Mutating a minibinder against an Adhaeribacter STAS/SEC14 domain-containing protein

Target sequence: MILPETPDFFQIAYDTQTQIAELHWDRYTGSETFRDNYRMLAQFMKSHHLNCALINVRERGEVPYSDQAWLCQEVFPELITQTRKTVKLAYVINEIHFYALQSESPSGQMETYGDLLKMRFFLDEAAARQWLKAI

Starting binder, 86 residues: SNEIKEGIELGKKAVKKIEEGSKGFLVIVDMFMMVFIYSKNGDSEYREAFKKYKEKLKNLDFDDEEDVKEVVELLKEMIEELEKEL

Predicted starting complex, target first:
Amino acid sequence: MILPETPDFFQIAYDTQTQIAELHWDRYTGSETFRDNYRMLAQFMKSHHLNCALINVRERGEVPYSDQAWLCQEVFPELITQTRKTVKLAYVINEIHFYALQSESPSGQMETYGDLLKMRFFLDEAAARQWLKAI
Amino acid sequence: SNEIKEGIELGKKAVKKIEEGSKGFLVIVDMFMMVFIYSKNGDSEYREAFKKYKEKLKNLDFDDEEDVKEVVELLKEMIEELEKEL
Repeated sequence: MILPETPDFFQIAYDTQTQIAELHWDRYTGSETFRDNYRMLAQFMKSHHLNCALINVRERGEVPYSDQAWLCQEVFPELITQTRKTVKLAYVINEIHFYALQSESPSGQMETYGDLLKMRFFLDEAAARQWLKAI
Repeated sequence: SNEIKEGIELGKKAVKKIEEGSKGFLVIVDMFMMVFIYSKNGDSEYREAFKKYKEKLKNLDFDDEEDVKEVVELLKEMIEELEKEL
């Protein structure tokens, strides 16, 4: 189900067949909006009982550390505590960002894994969906 | 528990990467996931100190060598405390 009142640069939907929340986010417009958008994602996933999200940020760009820290401190714990299942987040990013992450963290690969949260970075949505569907 | 072991491994991975000079989002995720696991499983007395350090971690400046040293020491203390819970 799509949220019909989302901003032009931020769209959430979910595919009822796959049970994946699909978020498209085309622009960073400041910290307040960034945080409101993630609160909206968390509430959407709670309301629809979802533990998997595809987060396409190919066009959004990088965000400041303070927002990344807030996301990790406030949103990821909320996602984890609102479900019994492992939270899986697939980020879709552009090639420049992908190679930057890869070169800065080669030993960390393009993923983090745990029983609580699994996160991985992808260049395209088809690969991201395939990983989210895998057990 | 497996969750405590997961927190230890995430914390060790984050410390290693930070000491190597990494500062990407995956390092930040590893760090804060360890911190979250610690907040659920750590000693109750350390939980009060943790509230002070939550703000420090939130405002960490990876370009400030003293900030980075303080955070690495904090993460190592959290890892050691989790290891006591095994």

The target site combines a helical face, running from Y65 to T81, with strand and loop residues from E111 to F121 and nearby E104. Binder helix 2 lies across it, flanked by helices 1 and 3 and their loops. Mutations always name binder residues. All structures and binding changes here are computational predictions, with nothing measured. Each variant is built on the incumbent, the best design so far.

First up is L10E+F36I. Binder L10 grazes target T112 and Y113, while F36 rests against target P77, I80 and L116. Predicted call: reduces binding. E10 meets Y113, but I36 keeps only P77, suggesting that isoleucine is too short to span this hydrophobic patch.

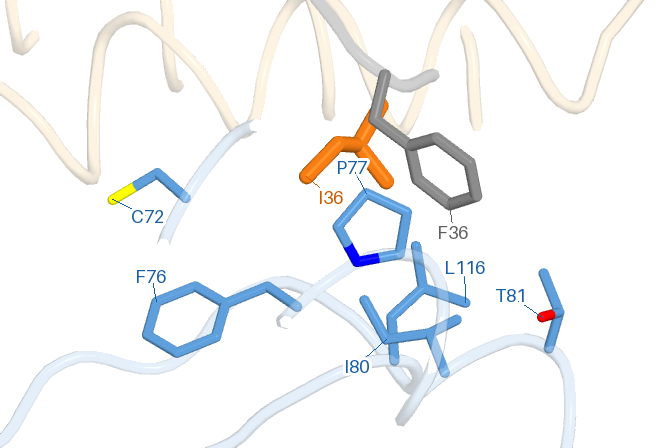
F36I near target P77, I80 and L116, with the old side chain gray, the new one orange and target residues blue. Here and below, any dashes link polar atoms that lie close in one sampled model; the description keeps to bonds found in a majority of the models.

In S22R+I37L, the original serine hydrogen-bonds to the backbone of target E104, and I37 touches target L116. Relative to the incumbent, this is expected to bind far worse. R22 keeps the hydrogen bond, but L37 hardly reaches L116 and the binder shifts. Either arginine's bulk or leucine's different branching could be responsible.

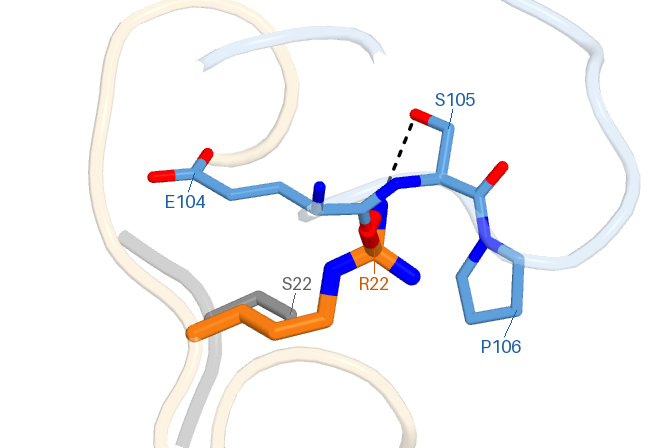
S22R beside target E104, S105 and P106.

K54E+L60M replaces a lysine that contacts target Q73 and forms a salt bridge with target E74, and a leucine lying against target Y65. The variant is predicted to bind less tightly than the incumbent. E54 hydrogen-bonds to Q73 and M60 still meets Y65, but the salt bridge is gone. Placing an acid near E74 is a plausible cost.

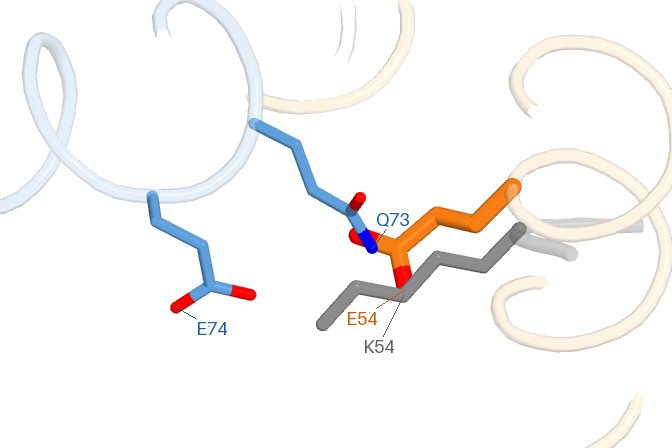
K54E with target Q73 and E74.

K58V+L60D changes the same leucine and a lysine that skims target Y65, A69 and Q73. Its predicted performance is far worse than the incumbent's, and no reliable bound arrangement emerges. Aspartate is a poor substitute for leucine against an aromatic ring, though V58 may contribute too.

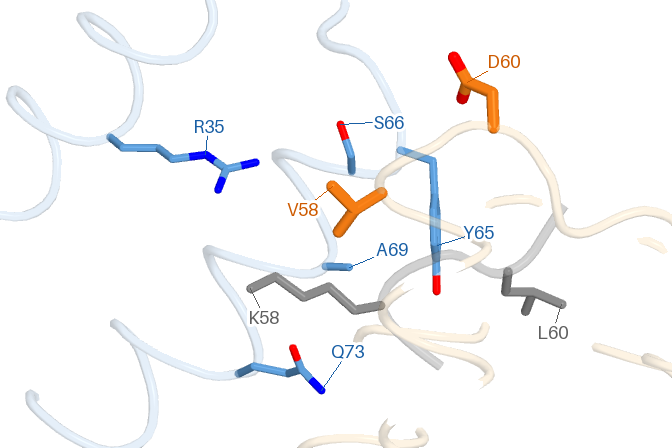
K58V+L60D laid onto the earlier design's pose, near target Y65, A69 and Q73.

N2E+S22R alters an asparagine in faint contact with target D115 and, again, the serine bonded to target E104. In predicted binding, this is a large step backward, with the binder's placement uncertain. Both S22R variants fare badly, hinting that this loop needs a small residue, although E2 might also repel D115.

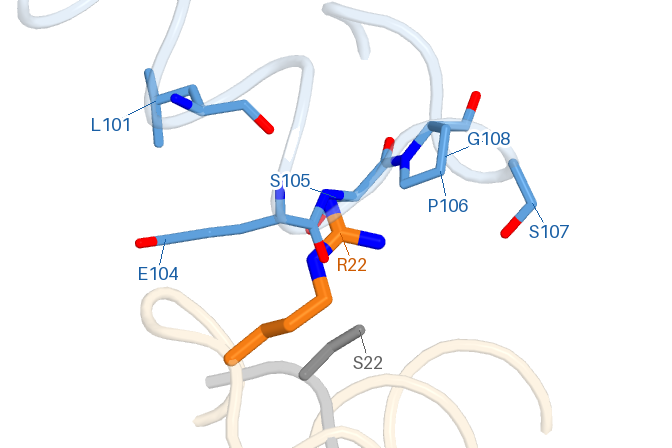
S22R laid onto the earlier design's pose, near target L101, E104 and S105.

Next is F36L+L57F. Binder F36 spans target P77, I80 and L116, and L57 hydrogen-bonds through its backbone to target Y65. Predicted call: weakens binding. F57 preserves that bond, whereas L36 retains only P77. The smaller side chain at 36 again looks like the cost.

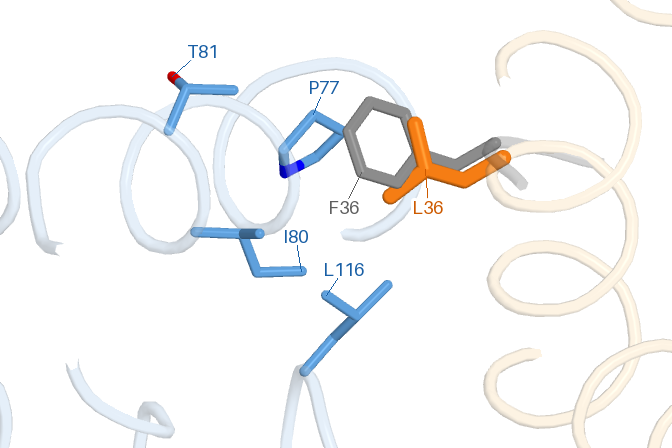
F36L with target P77, I80, T81 and L116.

K13Y+F36Q swaps that same phenylalanine along with a lysine that brushes target T112. Relative to the incumbent, it is predicted to bind far worse. The complex is too uncertain to assign contacts. A polar amide should suit the hydrophobic patch poorly, but the effect of Y13 cannot be separated out.

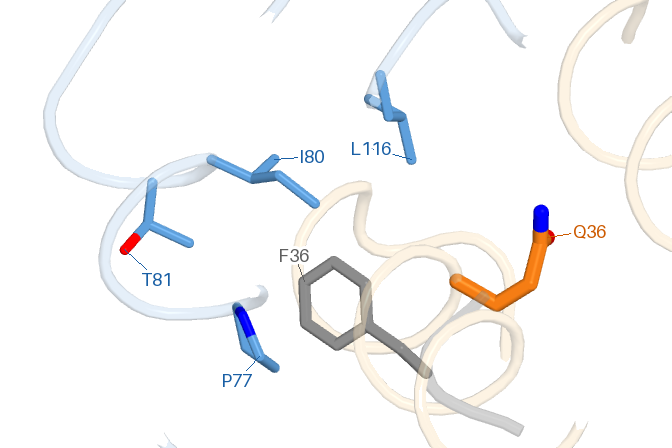
F36Q laid onto the earlier design's pose, near target P77, I80 and L116.

E6Q+L10I acts on helix 1. Binder E6 touches target G114 and hydrogen-bonds to the backbone of target D115, close to its like charge; L10 grazes target T112 and Y113. The variant is expected to bind much less tightly than the incumbent. No dependable pose appears, and the contacts do not explain why such conservative changes cost so much.

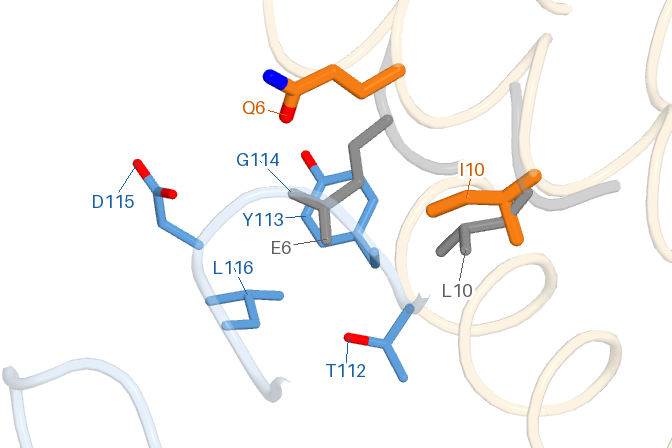
E6Q+L10I beside the target stretch from T112 to L116.

In K13R+G24S, the original lysine and glycine make only glancing contact with target T112 and E104, respectively. In the model, this form performs better than the incumbent. R13 forms a salt bridge with target E111, and S24 hydrogen-bonds to E104, as does neighboring binder S22. Arginine's reach and serine's hydroxyl seem to suit these acids, though neither can be credited alone. This becomes the incumbent.

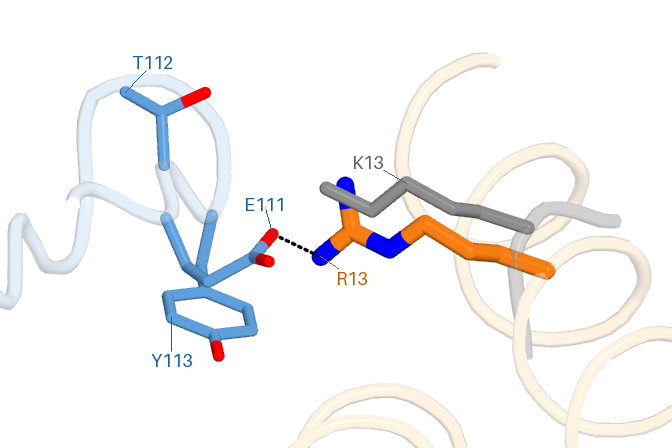
K13R with target E111, T112 and Y113.

F32Q+K40L replaces a ring lying across target A69, C72 and Q73, and a lysine at the fringe of target L116. In predicted binding, it is a large step backward. Q32 loses A69, and L40 finds no lasting partner. Glutamine probably covers this helical surface less well than a broad nonpolar ring.

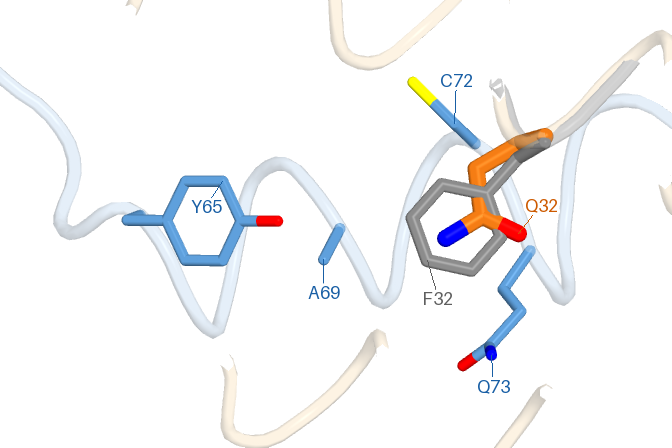
F32Q with target Y65, A69, C72 and Q73.

F32L+F36L changes both the ring over target A69, C72 and Q73 and the one over target P77, I80 and L116. Predicted call: sharply reduces binding. L32 loses A69, L36 only skims I80 and L116, and binder I37 also loses L116. Hydrophobicity alone seems insufficient here without phenylalanine's size and shape.

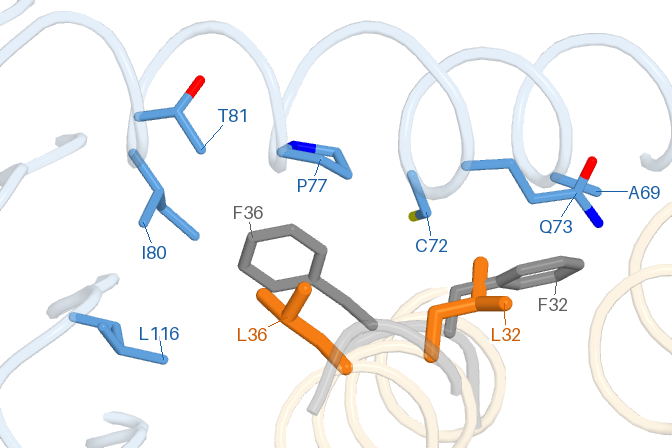
F32L+F36L with target A69, C72, P77, I80 and L116.

V29K+L60F takes on a valine nestled among target C72, F76, Y113 and M119, plus the leucine against target Y65. Relative to the incumbent, it is computed to bind far worse. K29 reaches only F76 and T112, F60 hardly meets Y65, and binder M33 and F36 lose target L116. A long, charged residue in this nonpolar hollow likely disturbs the surrounding packing.

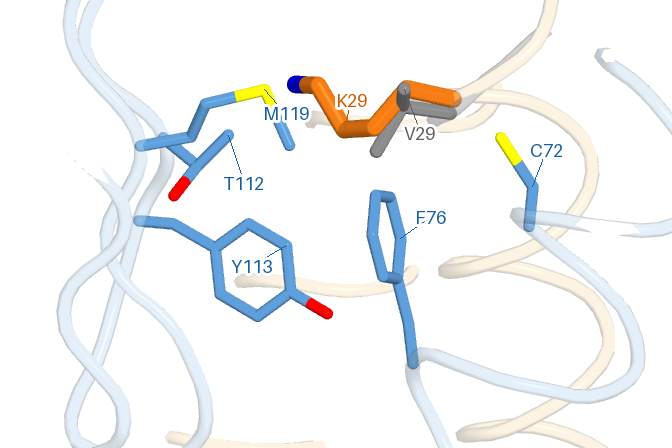
V29K with target C72, F76, T112, Y113 and M119.

In K17R+F62W, the original lysine forms a salt bridge with target E111, and the phenylalanine leans on target Y65. The variant is predicted to bind more tightly than the incumbent. R17 and W62 keep those partners, and binder L26 gains contact with target E104. Arginine's extra hydrogen-bond donors or tryptophan's wider ring could help, but the contacts do not settle which. Both mutations carry forward into the new incumbent.

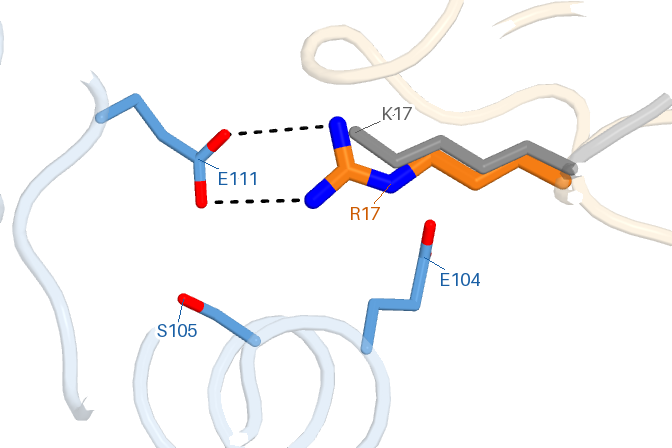
K17R with target E104, S105 and E111.

I28L+L60I exchanges isomers at two positions touching target Y65, with I28 also meeting target Q68. This form is computed to perform worse than the incumbent. L28 keeps both partners, but I60 pulls away from Y65, and binder E6 loses a hydrogen bond to the backbone of target G114. Branching may matter even when size is unchanged.

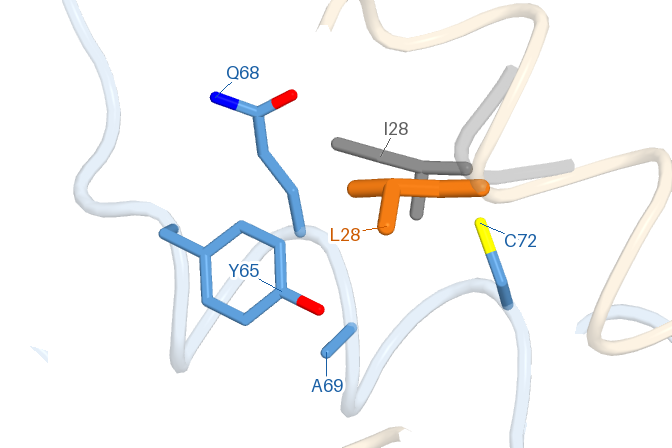
I28L with target Y65, Q68, A69 and C72.

E9R+K23V changes two residues with no persistent target contact. In predicted binding, it is a large step backward. R9 hydrogen-bonds to the backbone of target T112, and the V23 backbone to target Y65. Meanwhile, binder L26 loses target E104, I37 loses target L116, and L57 loses its bond to Y65. The new bonds may come at the expense of the overall fit.

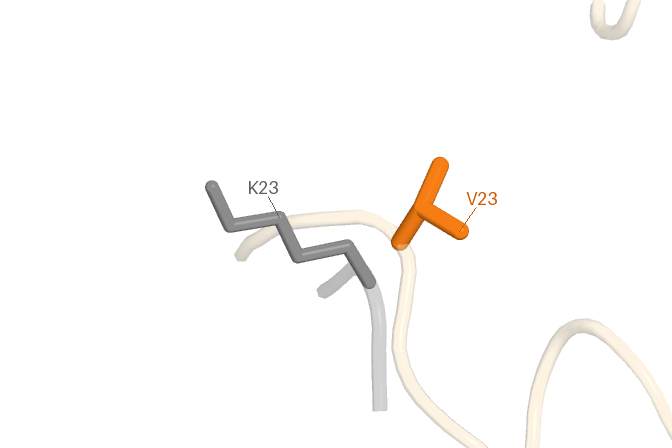
K23V, with no target residue close enough to be drawn.

I28L+S44P revisits the isoleucine against target Y65 and Q68, together with a loop serine that has no regular target partner. Predicted call: reduces binding. L28 keeps its partners and P44 gains none, while binder V29 loses target C72 and E6 again loses its bond to target G114. Both I28L variants suggest a subtle change in seating, though proline could also strain the loop.

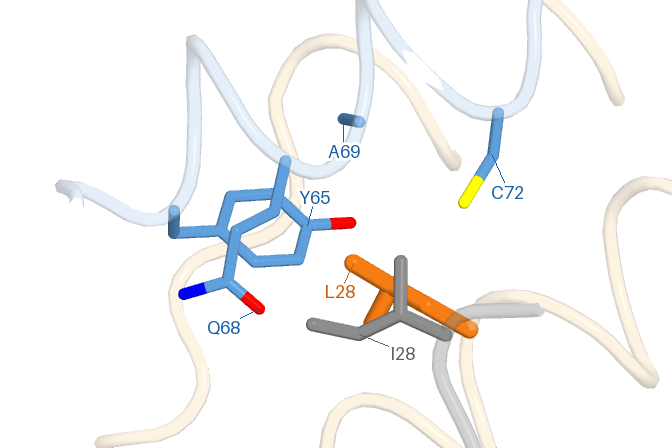
I28L beside target Y65, Q68, A69 and C72.

The best design overall is K13R+K17R+G24S+F62W. It is predicted to bind better than the start, with a confidently modelled interface.

Final binder: SNEIKEGIELGKRAVKRIEEGSKSFLVIVDMFMMVFIYSKNGDSEYREAFKKYKEKLKNLDWDDEEDVKEVVELLKEMIEELEKEL

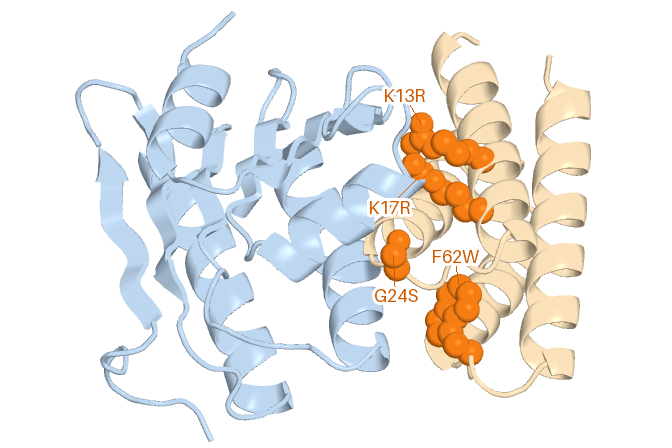
The whole final complex, with the target pale blue, the binder pale orange and side chains that differ from the start as orange spheres.

For this target, the predictions favor a closely fitted hydrophobic helix 2. Binder F25, never mutated here, sits among target L71, C72, F76, M119 and F121. Compact V29 fills the neighboring hollow, F32 covers target A69 to Q73, and F36 spans target P77, I80, T81 and L116, supported by binder M33 and I37. Around target Y65, the favored binder residues are I28, L60 and an aromatic at 62, tryptophan in the best design.

At the acidic edge, the predictions favor binder arginines at 13 and 17 for target E111, and small hydroxyl side chains at 22 and 24 for target E104. Binder E6 and L10 are best retained near target G114 and Y113, as is K54 by target Q73. The predictions disfavor smaller or polar residues at 32 and 36, charge at 29 or 60, arginine at 22, an acid at 54, and even isomer swaps at 28, 37 and 60. Every mutation was tested in a pair, so these single-position preferences remain inferences.